User: The target is a MoaD/ThiS family protein from Chitinophagaceae, possibly one domain of a longer chain: MGLSILAFGQVAEITGTTFSFDHVVDTNALKLALEKAFPALQHVRYTIAVDKNTIIANTLLNENAVVALLPPFSGG
The starting design is a 74-residue minibinder: MSEKLELVLFRARLMLEEHAATMSESELIRNFRAAVSIGGDGGKRWLKQVLSDKDRKLFKREFKRLIKEFKAAQ
Where does the binder sit?

Model: On a mostly greasy face of the target. Strand residues L6, A7, F8, A49, V66 and L70 form its core, T17, T18 and K52 to T54 lie around it, E13 adds a negative charge, and the tail from P71 to G75 runs alongside. The binder's helix 1 covers much of this: E3 and L7 meet target V66, E6 forms a salt bridge with target K52, F10 packs near A49, and R11 and M15 reach F73. Helix 2 brings A35 to F73 and V36 to F8. Helix 3 places W46 and V50 against target L6 and T17. All the structures and binding outcomes discussed here are computational predictions, presumably reasonable guesses from a structure prediction model, not measured results.

User: Trial 1 makes two substitutions in helix 1, K4R and H19F. What were the old residues doing?

Model: Very little: K4 only grazes target T18, and H19 only grazes F73. The double variant scores far above the starting design and becomes the reference. R4 now packs against T18, and F19 lies against F73 and G75. A likely reason is added contact area, including aromatic surface beside F73, though the two substitutions can't be separated.

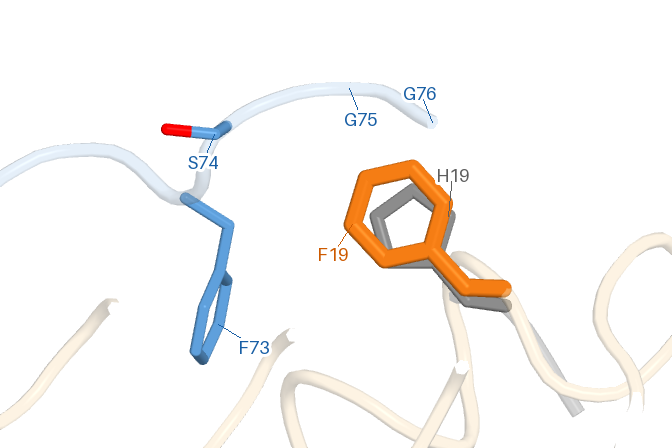
H19F in close-up, with the old side chain gray, the new one orange and target residues F73, S74, G75 and G76 blue. These views use one predicted model apiece and draw its polar contacts as dashes; the discussion ignores those that don't recur across predictions.

User: Trial 2 pairs R4K with M15F, both in helix 1. What is at stake?

Model: R4's packing on target T18 and M15's packing on F73. The pair scores far below the reference, which stays. The model gives no binding pose it trusts, so there are no new contacts to read, and the loss can't be assigned to either substitution.

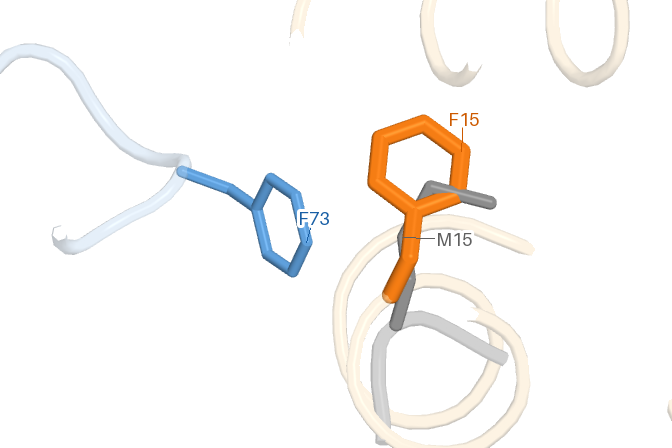
M15F in close-up, beside target residue F73.

User: Trial 3 puts aromatic rings at two places, L14Y in helix 1 and A35W in helix 2. What do the old residues touch?

Model: Both old side chains pack on target F73. The variant scores far below the reference and is dropped. Again the predicted pose is too uncertain to interpret. Two larger side chains may simply not fit around F73, but that is a guess about the pair.

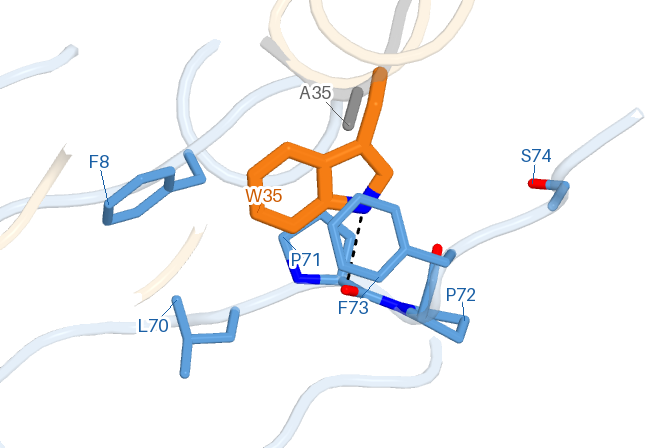
A35W in close-up, with target residues F8, L70, P71, P72, F73 and S74.

User: Trial 4 is a single substitution in helix 3, W46F. What does the tryptophan contribute?

Model: It packs on target L6, A7, F8 and T17, and its side chain hydrogen-bonds to the backbone of A7. With phenylalanine, the design scores far below the reference, which is kept, and no reliable pose emerges. Phenylalanine is smaller and can't make that hydrogen bond, which may be the cost here.

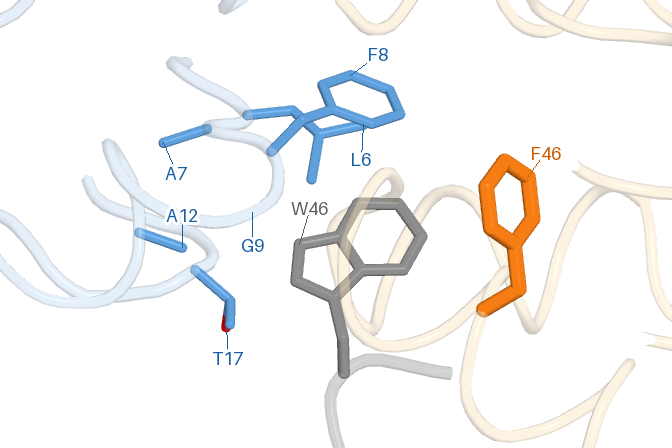
W46F laid onto the earlier design's pose, near target residues L6, A7, F8, G9, A12 and T17.

User: Trial 5 changes charge at two places: E6Q in helix 1 and I38K in the loop after helix 2. What was there?

Model: E6 holds its salt bridge to target K52, and I38 packs on target E13. The predicted affinity is much lower, so the reference stands. Q6 keeps only a hydrogen bond to K52, K38 hardly meets E13, and the neighboring G39 loses its backbone hydrogen bond to E13. V36 gains a backbone hydrogen bond with G9. Losing the charge pairing with K52 probably hurts, but I38K could be responsible too.

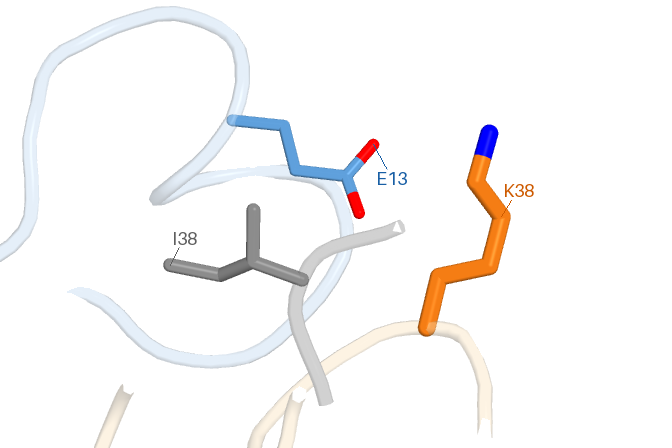
I38K near target residue E13, with the old binder laid onto the new pose.

User: Trial 6 is R11Y, midway along helix 1. What does the arginine do?

Model: It packs on target F8, L70 and F73, and its side chain hydrogen-bonds to the backbone of P71. The tyrosine variant scores above the reference and replaces it. Y11 keeps all of those contacts, including the hydrogen bond, and adds packing on P71. An aromatic ring plausibly suits this greasy patch better than a charged chain, while the hydroxyl preserves the polar contact. Elsewhere, M23 and N31 pick up contacts with G75, while L7 loses V66 and V36 loses F8.

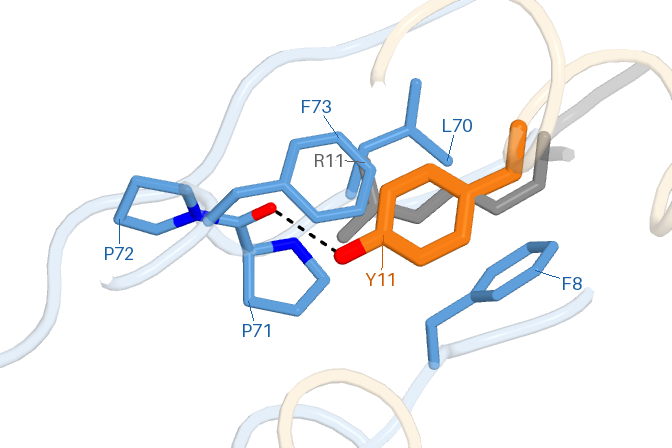
R11Y in close-up, with target residues F8, L70, P71, P72 and F73.

User: Trial 7 lengthens a helix 2 side chain by one carbon: N31Q. What does N31 hold?

Model: The target's tail: its side chain hydrogen-bonds to S74 and to the backbone of G75. The glutamine variant scores far below the reference and is not kept. Q31 bonds only to the backbone of S74, and nearby Y11 loses P71 while M23 loses G75. The amide is the same, so the extra length is the likely problem.

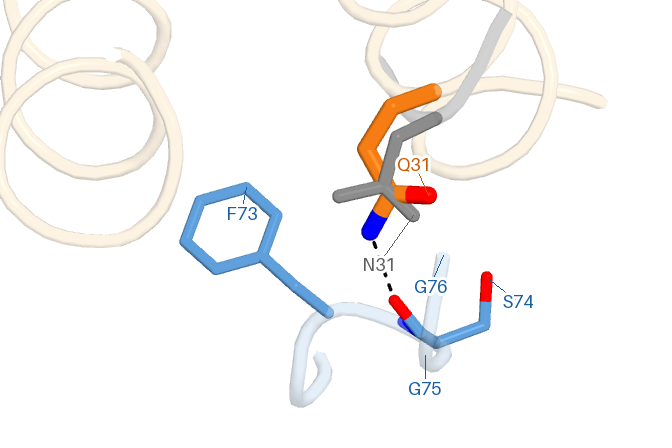
N31Q in close-up, with target residues F73, S74, G75 and G76.

User: Trial 8 tests M15F by itself. Does M15 still do the same job?

Model: Yes, it packs on target F73. The substitution alone scores far below the reference, which remains. F15 still packs on F73, so the direct contact doesn't explain the drop. Contacts from Y11 to P71 and from M23 and N31 to G75 disappear, so a stiffer ring may disturb its surroundings.

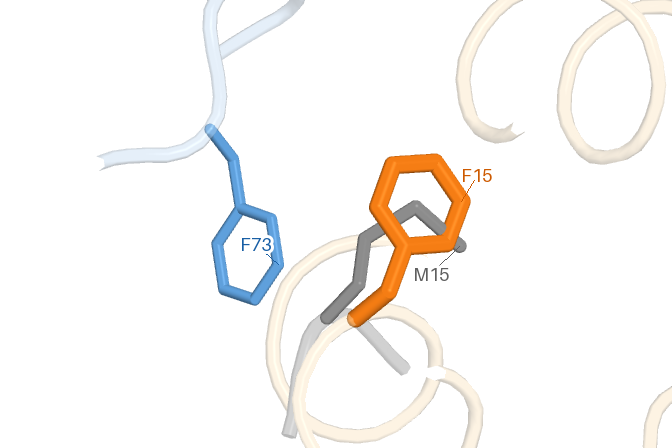
M15F as a single substitution, beside target residue F73.

User: Trial 9 combines V36I in helix 2 with W46F in helix 3. What are the starting contacts?

Model: V36 only brushes target F8 and G9. W46 packs on L6, A7, F8 and T17 and hydrogen-bonds to A7's backbone. The pair scores above the reference and is carried forward. I36 now packs on F8, and F46 keeps L6, F8 and T17 but gives up A7. The larger isoleucine may fill space that valine left. W46F fared badly in trial 4, but Y11 has arrived since, so either Y11 or I36 might be what makes F46 acceptable.

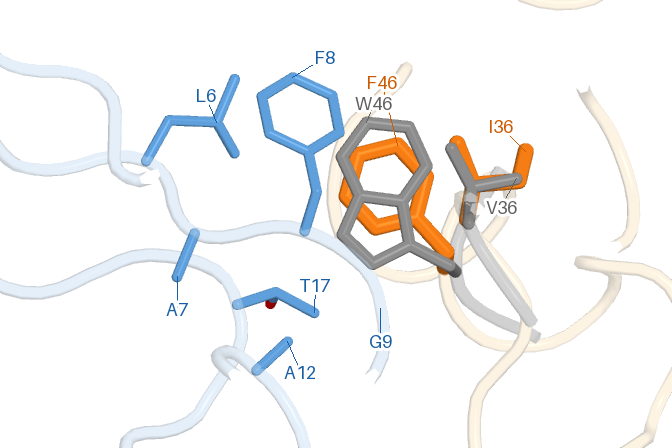
W46F and V36I together, with target residues L6, A7, F8, G9, A12 and T17.

User: Trial 10 puts a polar residue at a helix 1 site seen before: M15Q. What happens at F73?

Model: M15 packs on target F73, and Q15 does so too. Even so, the variant scores below the reference and is set aside. A polar amide is probably a poorer partner for an aromatic ring than methionine's greasy chain.

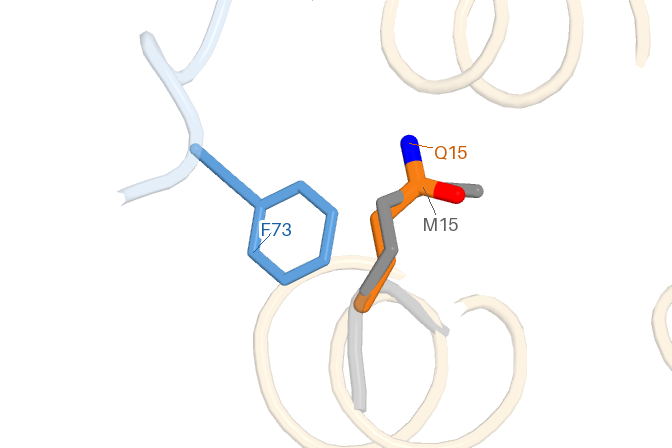
M15Q in close-up, beside target residue F73.

User: Trial 11 is V50L, in helix 3. What does the valine touch?

Model: Target L6 and T17. The leucine variant's predicted affinity is lower, and the reference holds. L50 keeps L6 but loses T17, while Q49 also loses T17 and R4 loses T18. Leucine's different size and shape seem to suit this edge less well.

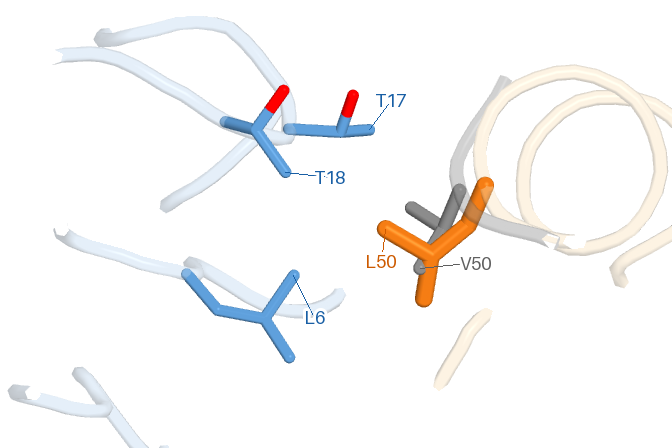
V50L in close-up, with target residues L6, T17 and T18.

User: Trial 12 removes two acids from helix 1, E3N and E18A. Were they in contact?

Model: E3 packs on target V66, while E18 barely reaches F73. The double variant scores below the reference and is not adopted. Neither N3 nor A18 makes a lasting contact. The shorter N3 losing V66 is the more visible change, but the trial can't isolate it.

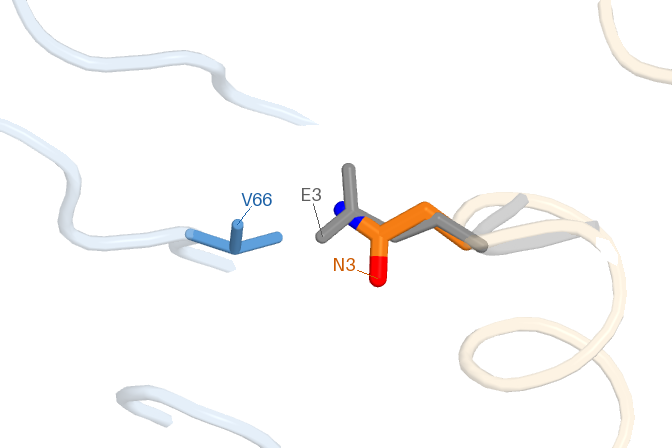
E3N in close-up, beside target residue V66.

User: Trial 13 trims the helix 1 ring at position 19: F19V. What does F19 cover?

Model: Target F73 and G75. The valine variant scores below the reference, which stays in place. V19 has no steady contact with the target, and M23 and N31 both lose G75. Valine is probably too small to reach the tail.

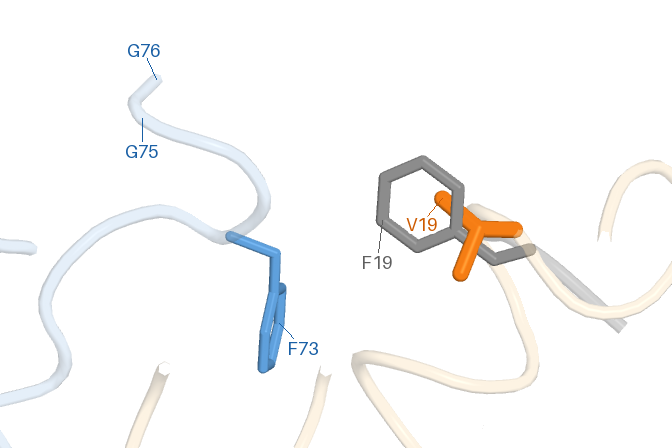
F19V in close-up, with target residues F73, G75 and G76.

User: Trial 14 restores the original residue there, F19H. Same contacts at stake?

Model: Yes, F19's packing on target F73 and G75. The histidine variant scores level with the reference, which is retained. H19's side chain hydrogen-bonds to the backbone of S74 instead, and N31's bond shifts from G75 to S74. I38 gains A12 and F10 loses T54. The new polar contact may offset the lost packing.

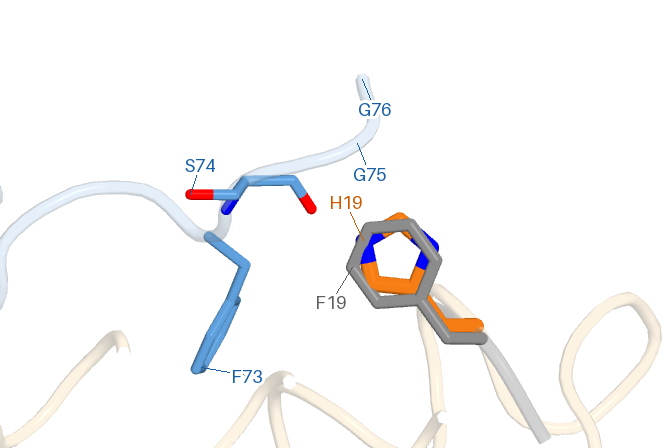
F19H in close-up, with target residues F73, S74, G75 and G76.

User: Trial 15 joins V8L in helix 1 to V50A in helix 3. What do the valines do?

Model: V8 packs on target F8, and V50 on L6 and T17. Together the substitutions score far below the reference, so neither is kept. L8 still packs on F8, but A50 makes no steady contact. Alanine's small side chain probably leaves a gap, though V8L may share the blame.

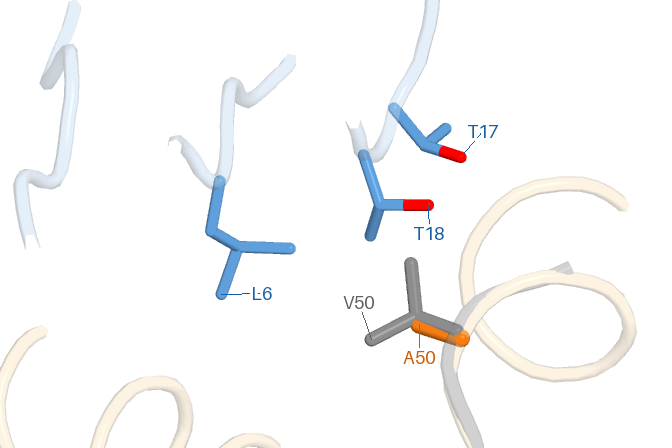
V50A in close-up, with target residues L6, T17 and T18.

User: Trial 16 pairs M15F with I36V. What do the current residues hold?

Model: M15 packs on target F73, and I36 on F8. The pair scores far below the reference, which survives. Both new side chains keep those contacts, but Y11 loses P71, and F19 and M23 lose G75. M15F alone gave a similarly large drop in trial 8, so this says little about I36V.

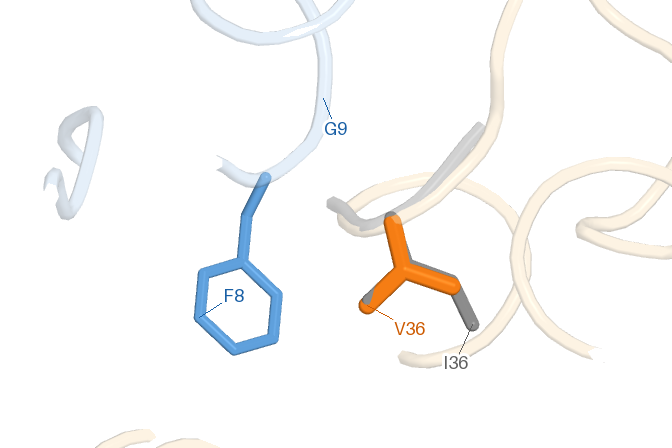
I36V in close-up, with target residues F8 and G9.

User: Which design is best overall?

Model: The trial 9 design, which carries K4R, H19F, R11Y, V36I and W46F and scores far above the start: MSERLELVLFYARLMLEEFAATMSESELIRNFRAAISIGGDGGKRFLKQVLSDKDRKLFKREFKRLIKEFKAAQ

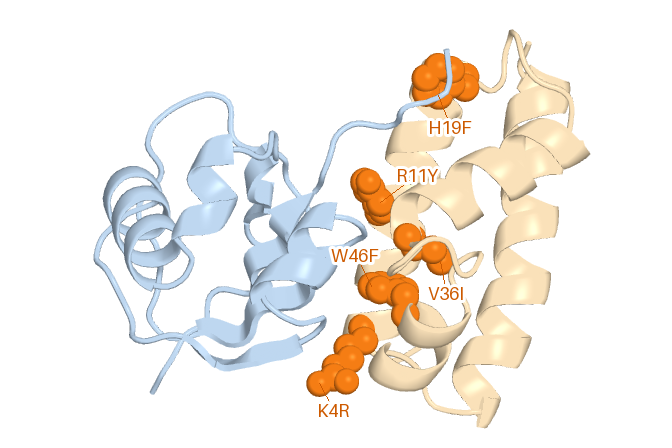
The whole final complex, target pale blue and binder pale orange, with the side chains that differ from the start as orange spheres.

User: So what does this target want from a binder?

Model: The predictions favor a greasy, closely fitted helix 1 with a few well-placed polar groups. At position 11, tyrosine is favored over arginine, covering target F8, L70, P71 and F73 while bonding to P71's backbone. Position 15 favors methionine against F73: glutamine does worse, and phenylalanine does much worse even alone. Position 19 accepts phenylalanine or histidine, but not the smaller valine.

For the tail, N31 is favored, and one extra carbon is costly. In helix 3, valine at 50 suits L6 and T17 better than leucine, and alanine looks poor, though it was tried only alongside V8L. Phenylalanine at 46 works in the final background, but did not in the earlier one with R11 and V36. Isoleucine at 36 came in with it, so its own value is unproven.

Other lessons are more tentative, because the substitutions came in pairs: keep an acid at 6 facing K52, keep E3 near V66, keep I38 near E13, and avoid large rings at 14 and 35. R4 arrived with F19, so its share of that gain is unknown. In general, the predictions favor matching each side chain's size to its spot, since a ring beside F73 is welcome at 19 but not at 15, and a contact that survives a substitution does not guarantee that the design holds up.